The target is azurin, a small bacterial copper protein that carries electrons. The binder is a nanobody.

Target sequence: MFLAITKSASAQGSIQKVIIKSNDGMRFDLDEIKVQSGATIELTLVHTGKRTKEEMGHNFVLLQKEVEVRSFAMSVLDEKENGYIPESKEEIISFTKVIAGGESTTITFEAPPKGIYNFLCSVPGHFGLMKGKFIVE

Starting nanobody: DVQLQASGGGSVQAGGSLRLSCVASQNISGIQILGWYRQVPGSQRERVALIYGDWTDYAGSVEGRFTISRDNAKNSIYLQMNNLKPEDSAVYYCRALDPRDYWGQGTQVTVSS

Residues are numbered sequentially along each chain, not by an antibody scheme. The site on azurin combines a nonpolar patch, including Met74, Leu77, Val123, Pro124 and Phe127, with charged residues such as Glu55, Arg70 and Asp78. Nothing here was tested at the bench: all structures and effects on binding are a model's predictions. Each mutant is built from and compared with the parent, the best design so far, and its mutations are kept only if it becomes the new parent.

Q: What happens when the nanobody takes Q32N in CDR1 and W55L in CDR2?

A: The pair is predicted to be harmless, with no gain. Neither Gln32 nor Asn32 holds a steady contact with azurin. Trp55 lies against the target's Arg70 and Met74, while the smaller leucine reaches only Arg70, so the large ring seems dispensable here.

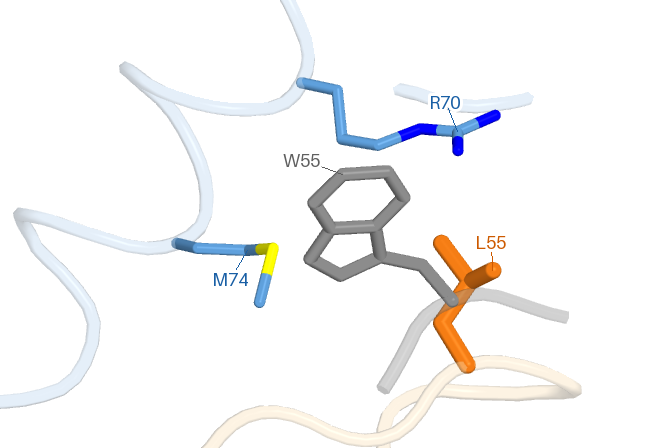
W55L beside azurin's Arg70 and Met74, with the old side chain gray, the new one orange and target residues blue. In every panel, a dashed line is a polar contact in that particular model; the description keeps to bonds found in a majority of the models.

Q: What does L50V do in CDR2?

A: Affinity is expected to stay about the same. Leu50 touches azurin's Leu77, whereas valine touches its Met74, and the nanobody's Leu97 also loses Leu77. One nonpolar contact may roughly substitute for another.

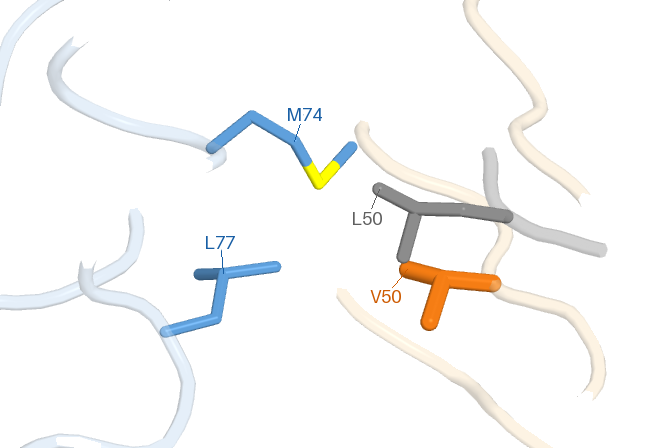
L50V with azurin's Met74 and Leu77.

Q: How does I33L in CDR1 fare?

A: It is predicted to destabilize the complex severely. Ile33 rests against azurin's Leu77 and Pro124, but with leucine the model finds no reliable binding arrangement. The two side chains are equal in size and branch differently, so shape may matter in this parent.

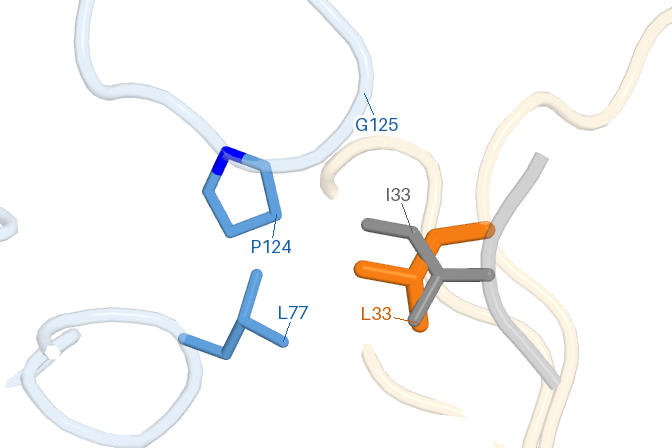
I33L with azurin's Leu77, Pro124 and Gly125.

Q: What if L50V is combined with R100M in CDR3?

A: Binding is predicted to be essentially unchanged. Val50 only grazes azurin's Leu77, and the nanobody's Leu97 again loses that contact. Arg100's salt bridge to the target's Glu55 gives way to methionine lying against Glu54. Since L50V alone was also neutral, the salt bridge appears replaceable.

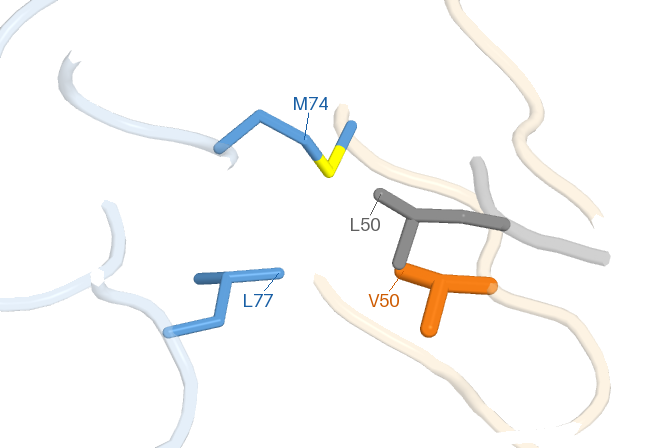
L50V with azurin's Met74 and Leu77.

Q: What comes of L97I in CDR3?

A: This mutation is predicted to be harmless, but no improvement. Leu97 touches azurin's Leu77 and Pro124, and isoleucine keeps only Pro124. Elsewhere, the nanobody's Ile33 loses Pro124, and its Tyr52 loses Leu77 and a hydrogen bond to the Gly125 backbone. The contacts do not explain why these losses cost so little.

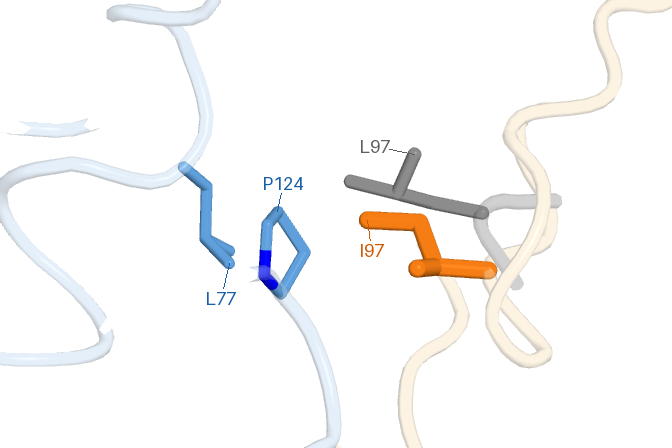
L97I with azurin's Leu77 and Pro124.

Q: What about I33L together with P99M in CDR3?

A: The pair is expected to enhance affinity, and this mutant becomes the parent. Pro99 touched azurin's Val123 and Pro124. Met99 reaches Lys53, Glu54, Tyr84, Val98 and Val123, and its backbone hydrogen-bonds to Lys80. Leu33 meets the target's Met74 and Leu77.

The rest of the nanobody adjusts: Tyr52 gains a hydrogen bond to the Gly128 backbone but leaves Met74 and Leu77, Asp57 leaves Met74, and Arg100 gains Glu54. Because I33L alone fared badly, P99M makes the difference in this background, probably by fitting a long, flexible side chain among nonpolar groups and the carbon stems of charged residues.

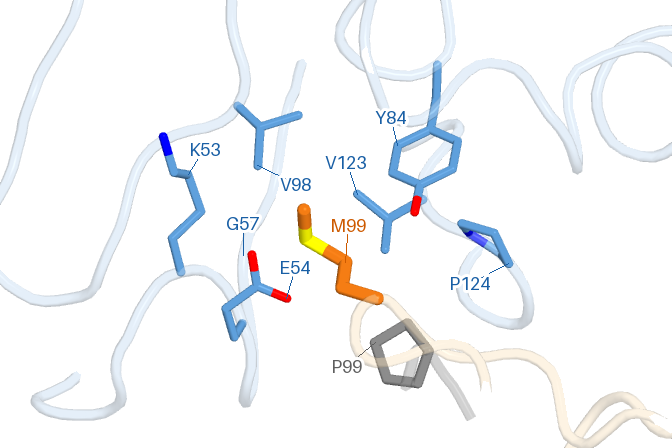
P99M with azurin's Lys53, Glu54, Tyr84, Val98, Val123 and Pro124.

Q: What is the effect of L50F?

A: It is predicted to weaken binding sharply. In the parent, Leu50 just brushes azurin's Met74 and Leu77, and with phenylalanine no dependable complex emerges. Valine was tolerated earlier, which suggests room for a modest aliphatic side chain but not a rigid ring.

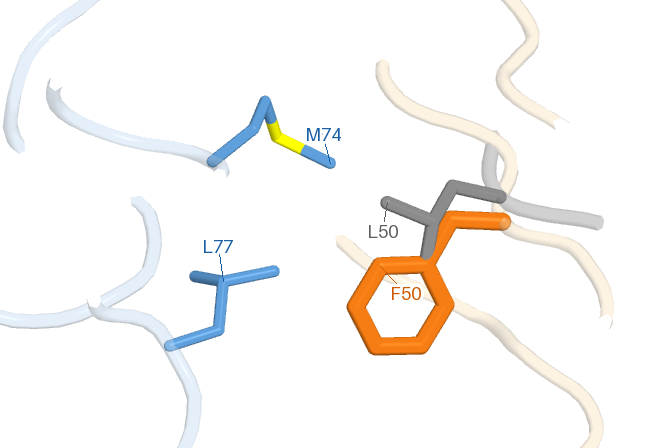
L50F with azurin's Met74 and Leu77.

Q: How does the complex respond to L97Q?

A: The mutation is predicted to strengthen binding and is carried forward. Leu97 made a nonpolar contact with azurin's Leu77. Glutamine instead hydrogen-bonds to that residue's backbone and also touches Pro124. The nanobody's Arg95 gives up its own bond to the Leu77 backbone, and Leu33 loses Met74. The likely advantage is an amide that satisfies a backbone group, which neither leucine nor isoleucine can offer.

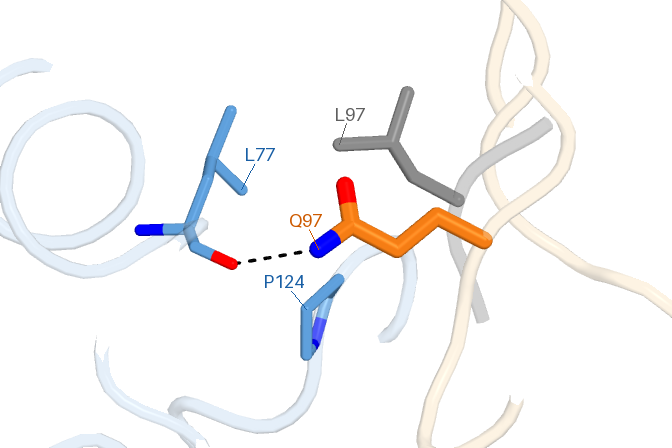
L97Q with azurin's Leu77 and Pro124.

Q: What does W55F bring?

A: It is predicted to boost binding, giving a new parent. By this stage Trp55 has no lasting contact with the target, while phenylalanine settles against azurin's Gly128 and Leu129. The nanobody's Leu33 loses Leu77. The smaller ring plausibly fits a nonpolar surface that tryptophan was not using.

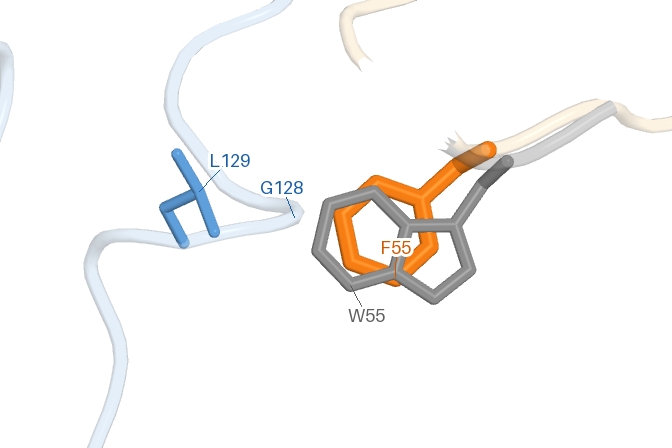
W55F with azurin's Gly128 and Leu129.

Q: And M99S?

A: This is expected to reduce affinity greatly, and the mutant cannot be placed on azurin with confidence. Serine is short and polar, so it presumably cannot span the target's Lys53, Glu54, Tyr84, Val98 and Val123 as methionine does.

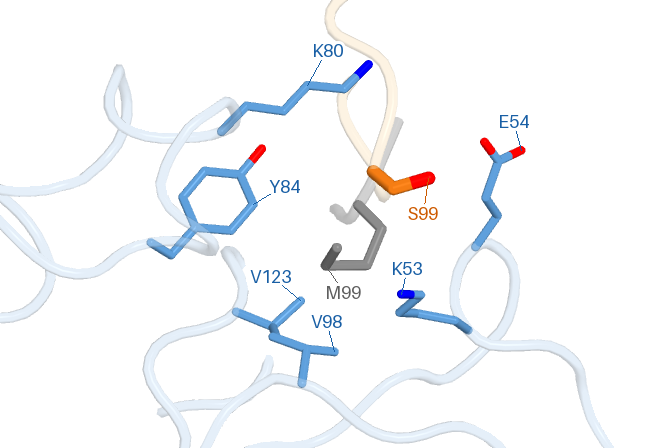
M99S laid onto the parent's pose, with azurin's Lys53, Glu54, Lys80, Tyr84, Val98 and Val123.

Q: What follows from making F55H and R100K together?

A: The pair is predicted to diminish binding. The more polar His55 does not keep phenylalanine's hold on azurin's Gly128 and Leu129. Lys100 still touches the target's Glu54 but lacks arginine's hydrogen bond to its backbone. The nanobody's Tyr52 also loses Gly125, and its Asp101 comes near the like-charged Asp78. Either mutation, or both, could be responsible.

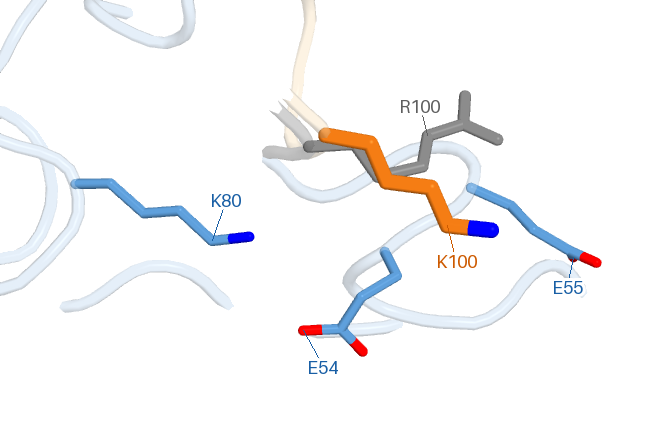
R100K with azurin's Glu54, Glu55 and Lys80.

Q: What does D57Y do in CDR2?

A: It is predicted to be very harmful. The parent's Asp57 forms a salt bridge with azurin's Arg70 and touches Met74, whereas the tyrosine mutant has no convincing placement. Losing the negative charge, adding bulk, or both may account for this.

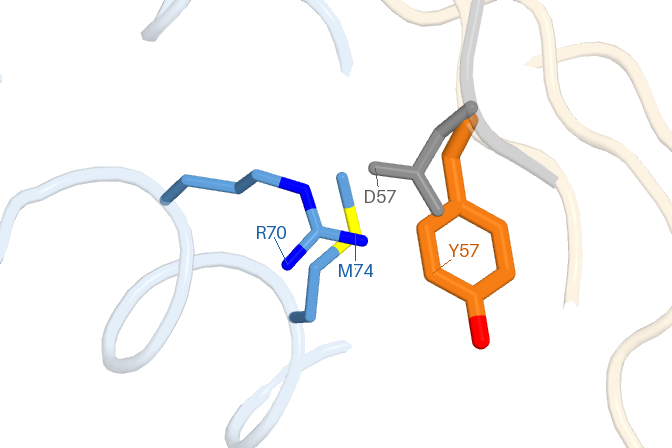
D57Y laid onto the parent's pose, with azurin's Arg70 and Met74.

Q: How do Q97L and M99D fare together?

A: They are predicted to destabilize the complex severely, leaving no trustworthy arrangement. Leucine cannot make Gln97's hydrogen bond to azurin's Leu77 backbone, and aspartate would put a short, negative side chain where Met99 lies by the target's Glu54 and valines. Earlier parents tolerated Leu97, so Asp99 is the likelier cause, though it is not tested alone.

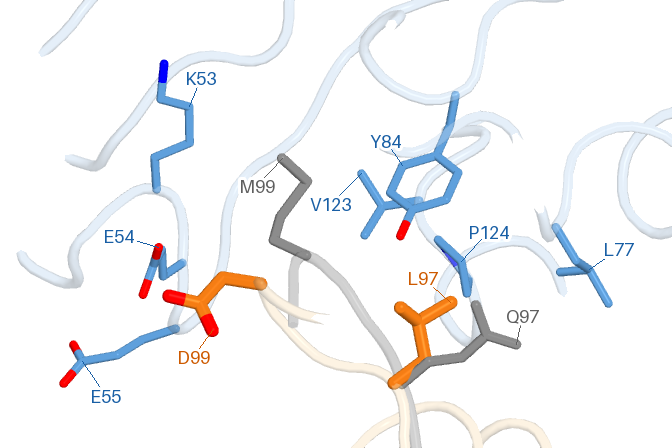
M99D and Q97L laid onto the parent's pose, with azurin's Lys53, Glu54, Glu55, Leu77, Tyr84, Val123 and Pro124.

Q: What happens with F55P?

A: Affinity is expected to fall steeply, and the model settles on no reliable complex. Proline probably cannot cover azurin's Gly128 and Leu129 as phenylalanine does, and its constrained backbone may also distort CDR2.

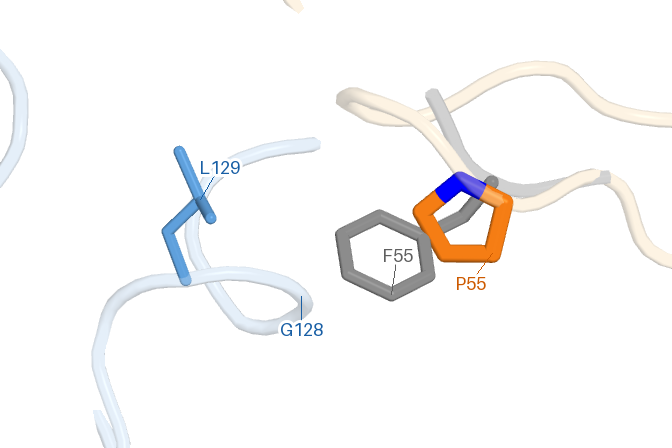
F55P laid onto the parent's pose, with azurin's Gly128 and Leu129.

Q: What is the result of Q32P?

A: It is predicted to be harmless, and the parent stays. Gln32 now touches azurin's Met26, Gly125 and His126, and proline keeps Met26 and Gly125. In the nanobody, Leu33 regains Leu77 and Asp101 nears Asp78, while Tyr52, Met99 and Arg100 lose contact with Gly125, Val123 and Glu54 respectively. The glutamine's amide seems inessential.

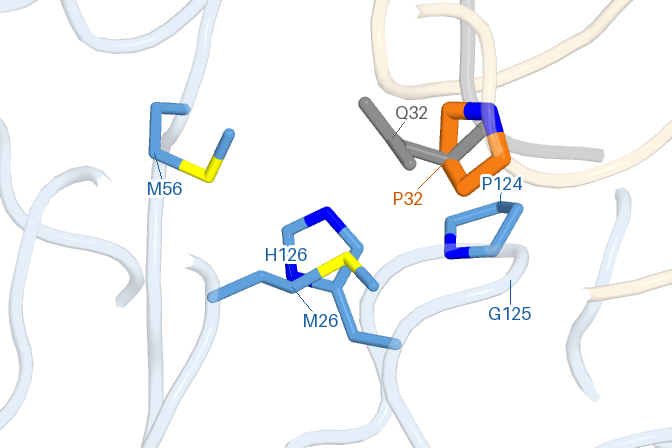
Q32P with azurin's Met26, Met56, Pro124, Gly125 and His126.

Q: What does D98G do in CDR3?

A: Predicted binding hardly changes, and the mutation is not kept. Asp98 hydrogen-bonds to azurin's Tyr84 through its own backbone, so glycine can do the same. The nanobody's Arg100 loses its bond to the Glu54 backbone and Asp101 approaches Asp78, apparently at little cost.

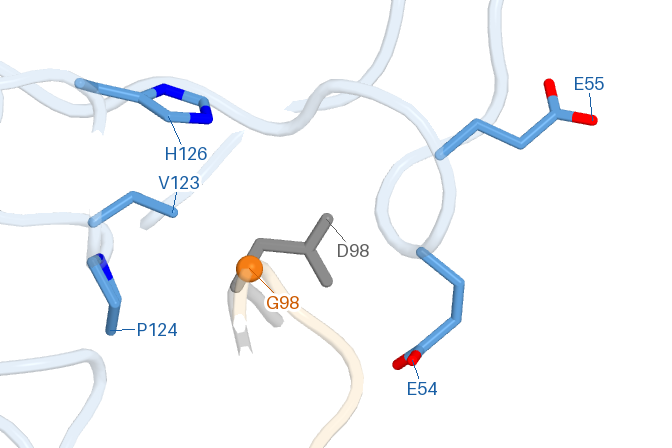
D98G with azurin's Glu54, Glu55, Val123, Pro124 and His126.

Q: Which design is best overall?

A: The one carrying I33L, W55F, L97Q and P99M. It is predicted to bind far more strongly than the starting nanobody, with a confidently modelled interface.

Final nanobody: DVQLQASGGGSVQAGGSLRLSCVASQNISGIQLLGWYRQVPGSQRERVALIYGDFTDYAGSVEGRFTISRDNAKNSIYLQMNNLKPEDSAVYYCRAQDMRDYWGQGTQVTVSS

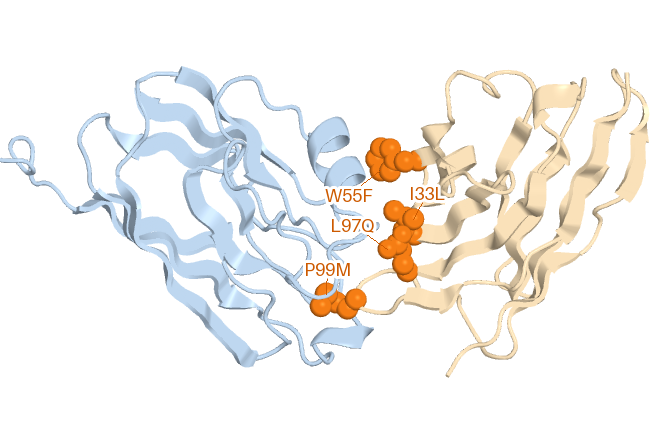
The whole final complex, with azurin pale blue, the nanobody pale orange and side chains that differ from the start as orange spheres.

Q: What does azurin want from a binder?

A: In CDR3, the predictions favor a long, nonpolar methionine at 99, reaching the target's Tyr84, Val98 and Val123, and a glutamine at 97 that bonds to the Leu77 backbone. The nanobody's Arg95 pairs with Asp78, though it was never varied.

In CDR2, they favor phenylalanine at 55 against azurin's Gly128 and Leu129, aspartate at 57 opposite Arg70, and a modest aliphatic residue at 50 beside Met74. The nanobody's Tyr52, also unvaried, covers Met74, Gly125, Phe127 and Gly128, and its framework Arg47 touches Met74. In CDR1, Leu33 lies against the target's Pro124, Gly125 and Phe127, but is favored only in company with Met99.

Nanobody positions 32 and 98 look permissive, and 100 accepted methionine early on. The predictions argue against short polar or acidic residues at 99, aromatic bulk at 50 or 57, proline at 55, and the pairing of His55 with Lys100.